User: The target is a zinc finger CGNR domain-containing protein from Paenibacillus: MLWDDFVNSEWHDWRGSGRSEDRLGQEKWLHWFMQQEQVTAPDLPSQKELDELRELRSFLLDLIRHIASGEAVTSYQVDILNEWMAKAPVYRKLSQSADQAIHLSYFPENANWTQVMAEISASFASTLEKGDLSRIRICDNPDCLWVYYDDTRNRSKRYCDDKMCGNLMKVRRFRAKKKLSSSPSNSSMPKAEEEL

The starting design is an 85-residue minibinder: MTAFEKLELHGGPAADRQVHHVSKLRRQLKRRTDSEAAKAALDRLYDQFFEAMVEAVANGATDDELFEIKEAYSRRMREVYRAAQ

In silico complex, binder last:
């Protein structure tokens, strides 16, 4: 989705090194983002546009944290999201396919970063309307904080990726259990597995 | 040494960016399809991508070579998704 690619432009090293990157200021990342999400804007935002993009990201991350904590979206949050969407218009186009089917579509009017910010906001608004909000998650690895959509049947996914943070946490639990089992005072009852 | 342990030990920022990108693409495409067969195929492609990435890192691949691996598997994932539409 456009909004989840956008909010994850702030990357944290899941290994716990303390490294982070703000990818919004990186031309190669912005080019990837525009191609991946099929949005059109100049190769680089101005400094003012970059500050606005960071403001939007901060707002969406706060809203995502609010939703992920189980709280309902407030009318104030809806009003702010509406202000972001109102910054740029869409035009409507009616088309007819070869089978005579008629389609109403909405297109961004402008190819600029203000339009992209409105489109990001509209993509989140669509998720609020049509999506399963209980599946919007933040990685339980405190060093990672990646926003992801839990696609498991039982909503049981706790980490952004099984091969990265999922495996890291398994390895950390195994190493901790191995230390405890080698201690004479703590050999009587190993901790039950939490991952099933 | 497992594939994860090789990536933890020998991986760097460039490899991590590519792994994270493909992991996300897999997730996006799985959400957009109702096909359980397509979801399973996307998971198998991710497993193959992860092994290819770990091997490339262990062999001293350049950032451009890692990017090319990411592009190849991203194309394959989009093809699986399109075929399921």
């Amino acid at each position: 989705m456009l909004w989840d690619d956008f909010v994850n432009s702030e990357w944290h090293d899941w290994r716990g090194s303390g490294r982070s990157e703000d990818r919004l200021g990186q031309e190669k990342w912005l080019h990837w983002f525009m191609q991946q999400e099929q949005v059109t804007a100049p190769d680089l935002p101005s400094q003012k546009e970059l500050d606005e993009l960071r403001e939007l990201r901060s707002f969406l991350l706060d809203l995502i944290r609010h939703i992920a904590s189980g709280e309902a979206v407030t009318s104030y949050q809806v009003d702010i999201l509406n202000e972001w969407m109102a910054k740029a218009p869409v035009y409507r186009k009616l088309s007819q396919s070869a089978d005579q089917a008629i389609h109403l579509s909405y297109f961004p009017e402008n190819a600029n970063w203000t339009q992209v910010m409105a489109e990001i906001s509209a993509s989140f608004a669509s998720t609020l309307e049509k999506g399963d909000l209980s599946r919007i998650r933040i990685c339980d690895n405190p060093d990672c904080l990646w926003v992801y959509y839990d696609d498991t049947r039982n909503r049981s996914k706790r980490y952004c990726d099984d091969k990265m943070c999922g495996n890291l946490m398994k390895v950390r639990r195994f190493r901790a259990k191995k230390k405890l089992s080698s201690s004479p005072s703590n050999s009587s009852m190993p901790k039950a597995e939490e991952e099933l | 040494m497992t594939a994860f342990e090789k990536l933890e030990l020998h991986g760097g920022p460039a490899a991590d960016r590519q792994v994270h990108h493909v992991s996300k693409l897999r997730r996006q495409l799985k959400r957009r399809t109702d096909s359980e067969a397509a979801k399973a195929a996307l998971d198998r492609l991710y497993d193959q991508f992860f092994e290819a990435m770990v091997e490339a890192v262990a062999n001293g691949a350049t950032d451009d070579e890692l990017f090319e691996i990411k592009e190849a598997y991203s194309r394959r994932m989009r093809e699986v998704y399109r075929a399921a539409q």

What does the site look like?

Model: It mixes nonpolar target residues, including W14, W29, W32, M164 and L168, with charged ones such as D4, D5, R23, D161 and K163. The binder lays helix 2 across this surface, with further contacts from helices 1 and 3. All structures and effects on binding here are computed estimates, untested by experiment.

User: With the starting design as the baseline, what does K30R/Y46F do?

Model: Predicted affinity decreases. In the baseline, binder K30 only grazes target D151, while binder Y46 rests against target D161 and K163 and hydrogen bonds to D161. Phenylalanine lacks the hydroxyl for that bond, a plausible cost. However, the variant cannot be placed reliably on the target, and either change could be responsible.

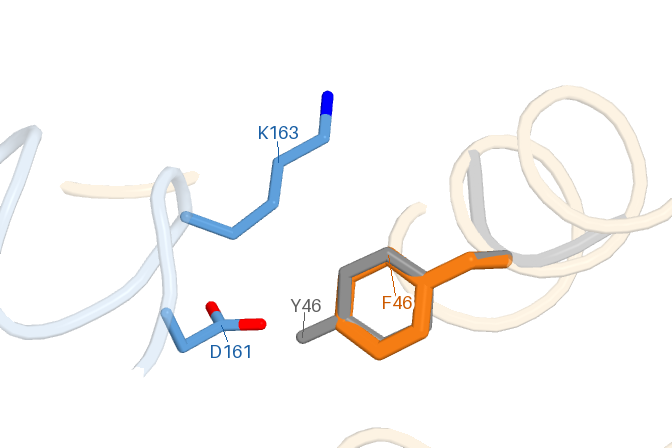
Y46F overlaid on the baseline pose, with the old side chain gray, the new one orange, and target D161 and K163 blue. Each close-up shows one of several predicted models, with close polar atoms joined by dashes; some don't hold up in repeat predictions, and the text doesn't count them.

User: What about F4E/Q28E?

Model: The pair is computed to be unfavorable, and its binding position is uncertain. Binder F4, in helix 1, normally nestles against target W14, N167, L168 and V171, and binder Q28 hydrogen bonds to target D5. One glutamate would bring charge into a largely nonpolar patch and the other would face an acid, so both may hurt.

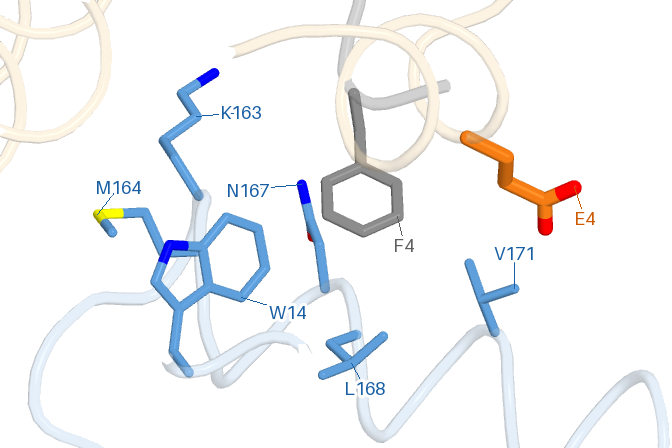
F4E overlaid on the baseline pose, near target W14, N167, L168 and V171.

User: How does R17K/R31K fare?

Model: Predicted affinity decreases, and no dependable pose emerges. Beforehand, binder R17 forms a salt bridge with target E21 while lying near the like-charged target R23, and binder R31 leans on target Y149. Both helix 2 changes preserve charge, so arginine's reach or flat tip may matter at one position or both.

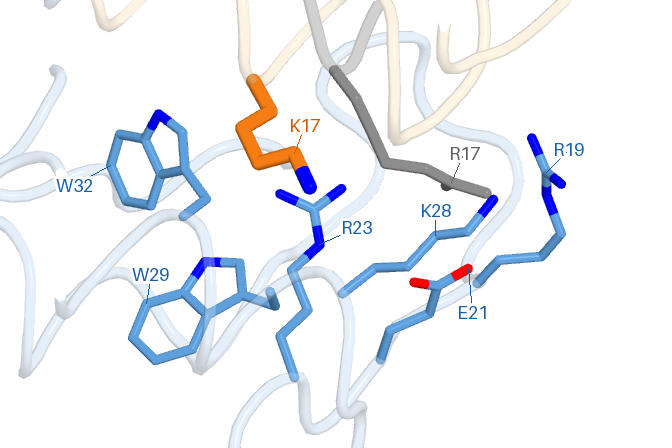
R17K with target E21, R23, W29 and W32.

User: And D47E?

Model: Predicted affinity is essentially unchanged. Either acid at this helix 3 position pairs with target K163, although glutamate loses the close packing. The charge pairing seems to tolerate the extra length. The baseline keeps D47.

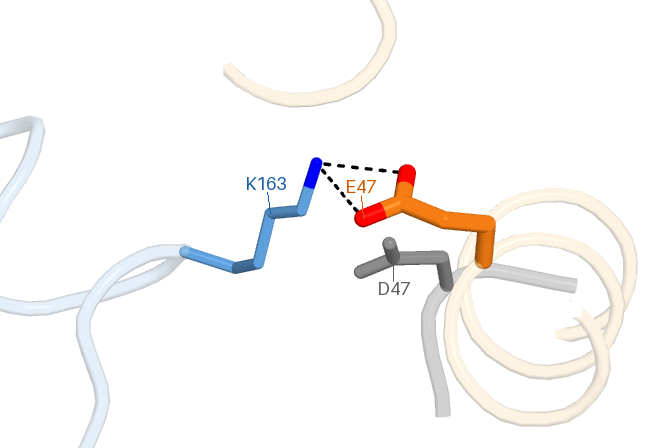
D47E beside target K163.

User: What happens with R17L/F67E?

Model: Predicted affinity increases, and this variant becomes the baseline. Binder L17 gives up the salt bridge to target E21, but removes a positive charge beside target R23 and settles against R23 and W29. In helix 4, binder F67 hardly reaches target K28, whereas E67 forms a salt bridge with it. Both changes make chemical sense, and this comparison cannot divide the credit.

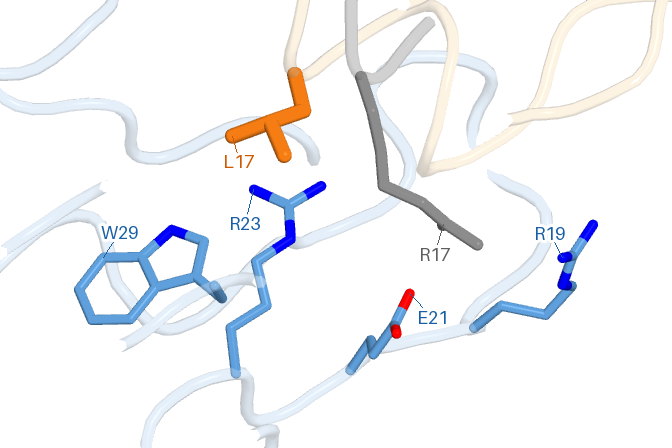
R17L with target R19, E21, R23 and W29.

User: What does M53L do?

Model: It is computed to be favorable and is carried forward. Neither side chain at this helix 3 position keeps a lasting contact with the target, though binder R27 gains packing against target D151. Leucine might adjust how the binder's helices fit together, but the contacts do not establish a cause.

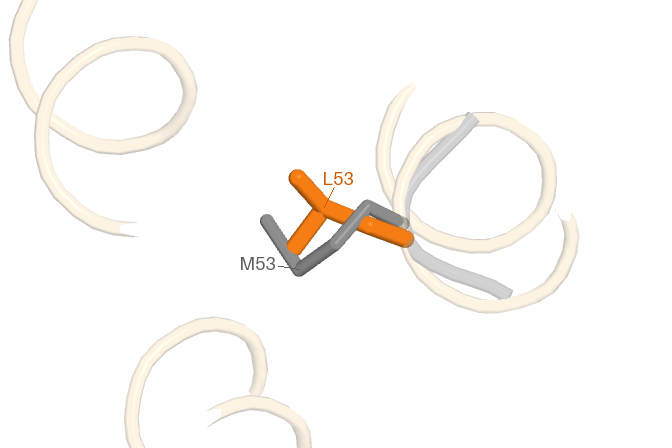
M53L, with no target residue close enough to draw.

User: How about F4W?

Model: Predicted affinity decreases. Tryptophan touches target W14, N167, L168 and V171, just as phenylalanine does, and adds a hydrogen bond to the backbone of target M164. The contacts therefore leave the loss unexplained. Perhaps the larger ring fits the patch less comfortably.

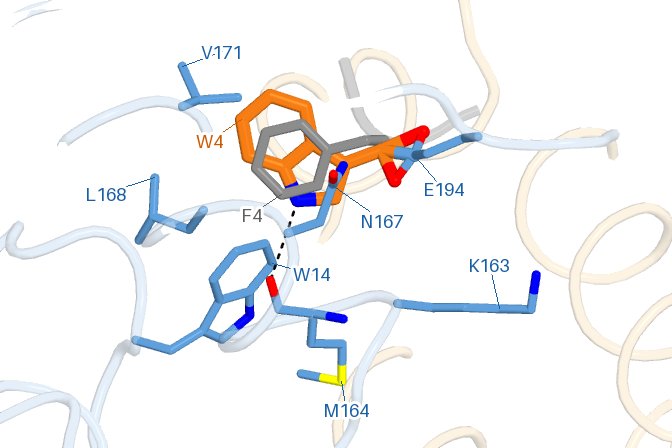
F4W among target W14, M164, N167, L168 and V171.

User: What is the effect of F50D?

Model: It is computed to be strongly unfavorable, leaving no reliable placement on the target. Binder F50, in helix 3, lies against target K163. An acid might seem a natural partner, but lysine also has a long hydrocarbon stem, which a ring can cover and a short aspartate cannot. Losing that packing, or destabilizing the helix, could explain the result.

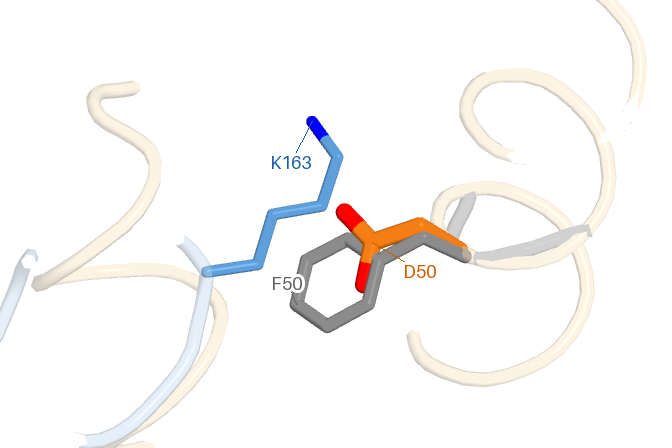
F50D overlaid on the baseline pose, beside target K163.

User: And E5K/P13H?

Model: Predicted affinity decreases sharply. Binder position 5 makes no persistent target contact with either residue. Binder P13, in helix 2, fits against target W11 and E21 and has a backbone hydrogen bond with target R23. Histidine touches W11 and R23 but loses that bond and the E21 contact.

Elsewhere, binder L17 trades target R23 for W32, binder D16 loses its packing on target W11, and binder E67 loses its bridge to target K28. This suggests a shifted interface, though neither change is tested alone.

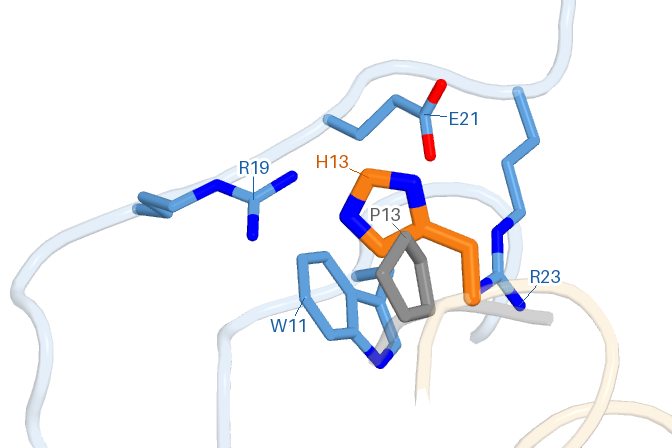
P13H with target W11, R19, E21 and R23.

User: What does L17R do to the current baseline?

Model: Restoring arginine is computed to be unfavorable. It lies against target W29 and W32, but again puts positive charge near target R23. Packing also disappears between binder D16 and target W11, and between binder H21 and target W32. This single change shows that the predictions prefer leucine here, plausibly because it fits alongside R23 without repulsion.

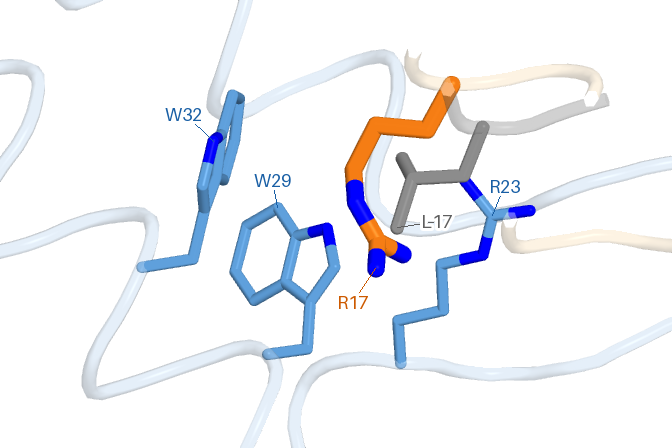
L17R near target R23, W29 and W32.

User: How does V19L compare?

Model: It is computed to be about neutral, so V19 stays. Both nonpolar side chains reach target M164 from helix 2, suggesting room for leucine but little to gain. A backbone hydrogen bond between binder E8 and target R15 disappears without an evident net cost.

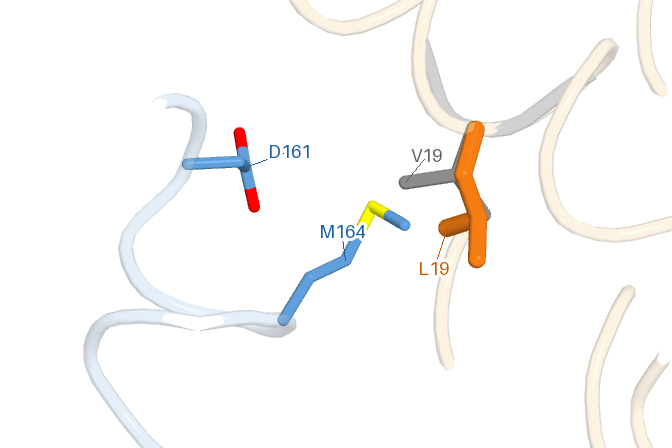
V19L beside target D161 and M164.

User: What about K24L/R31V?

Model: Predicted affinity decreases. Binder K24 forms salt bridges with target D4 and D5, whereas leucine merely brushes target D5 and Q36. Binder R31 rests on target D151 in this baseline, and the shorter valine scarcely reaches it. Binder H20 also loses contact with target C160. The missing salt bridges are a likely cost, but the two changes are not separated.

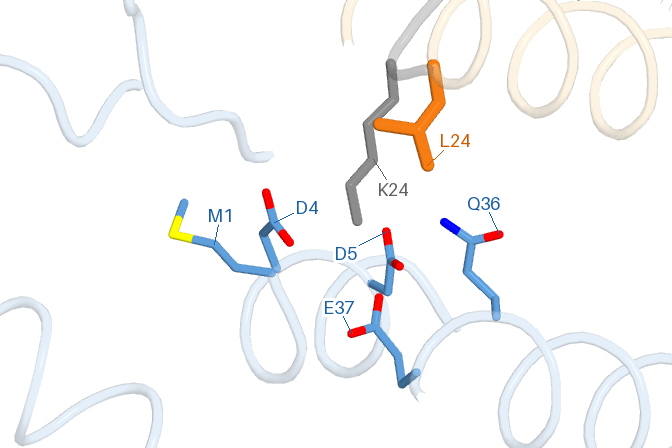
K24L with target D4, D5, Q36 and E37.

User: And H21S?

Model: Predicted affinity holds roughly steady, and the baseline retains H21. Histidine sits against target W32, while serine only skims target W32 and Q36. Binder L17 picks up contact with W32, which may compensate. Binder D16's packing on target W11 and binder E67's bridge to target K28 are both lost, suggesting that neither is indispensable.

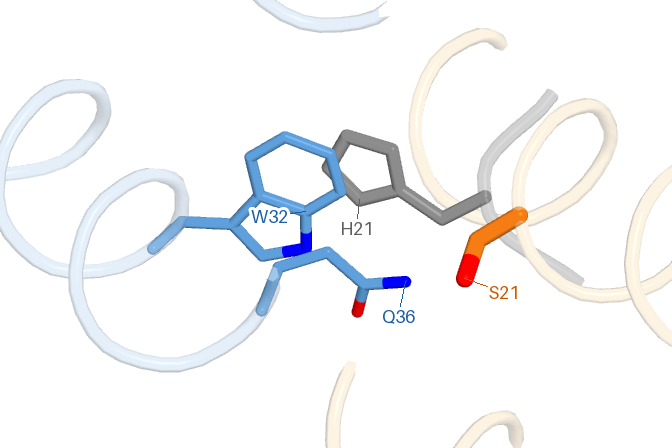
H21S near target W32 and Q36.

User: What happens with H10Y?

Model: The change is computed to be favorable and joins the baseline. Neither histidine nor tyrosine at this helix 1 position touches the target consistently, so the contacts offer no explanation. An effect on the binder's own shape is possible.

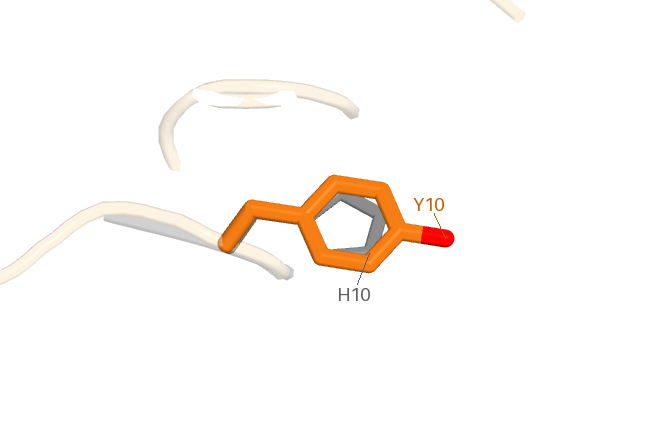
H10Y, with no target residue near enough to show.

User: How does L17E fare?

Model: Predicted affinity decreases greatly. Glutamate forms a salt bridge with target R23 but loses leucine's packing against target R23 and W29. Since arginine also does worse than leucine, this binder position appears to value a nonpolar fit over charge of either sign.

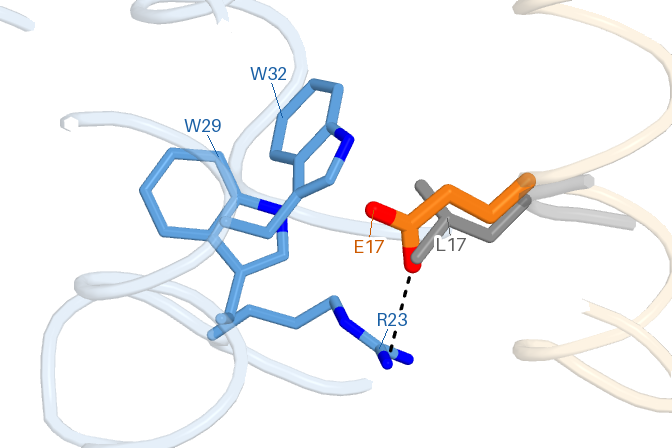
L17E with target R23, W29 and W32.

User: Which design is best overall?

Model: The one carrying H10Y/R17L/M53L/F67E. It is computed to be far more favorable than the start, and its interface is predicted with confidence.

Its sequence is: MTAFEKLELYGGPAADLQVHHVSKLRRQLKRRTDSEAAKAALDRLYDQFFEALVEAVANGATDDELEEIKEAYSRRMREVYRAAQ

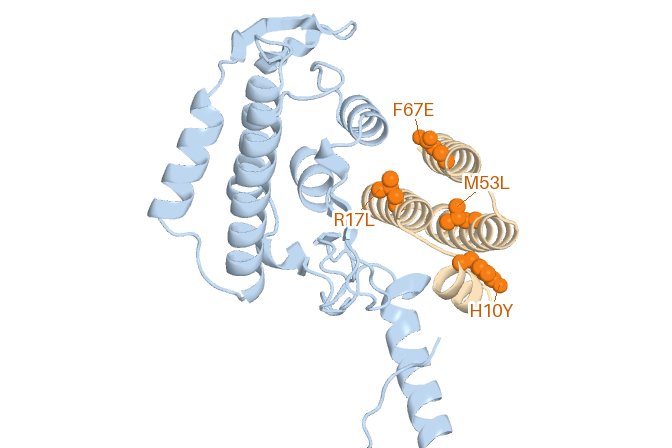
The final complex, with the target pale blue, the binder pale orange and the side chains that differ from the start as orange spheres.

User: What does this target want from a binder?

Model: The predictions favor well-fitted nonpolar side chains: binder F4 against the target patch around W14 and L168, binder L17 against target R23 and W29, and binder F50 along target K163. They also favor binder Y10 and L53, apparently indirectly.

Paired changes give more tentative support for binder P13 near target W11, a positive charge at binder 24 facing target D4 and D5, arginine at binder 31, and binder Y46 hydrogen bonding to target D161. Binder E67 complements target K28, though its separate benefit is unproven. There is some latitude at binder positions 19, 21 and 47.

The predictions argue against enlarging binder F4 to tryptophan and against swapping the nonpolar contacts for charges, even where a nearby target lysine or arginine offers a salt bridge.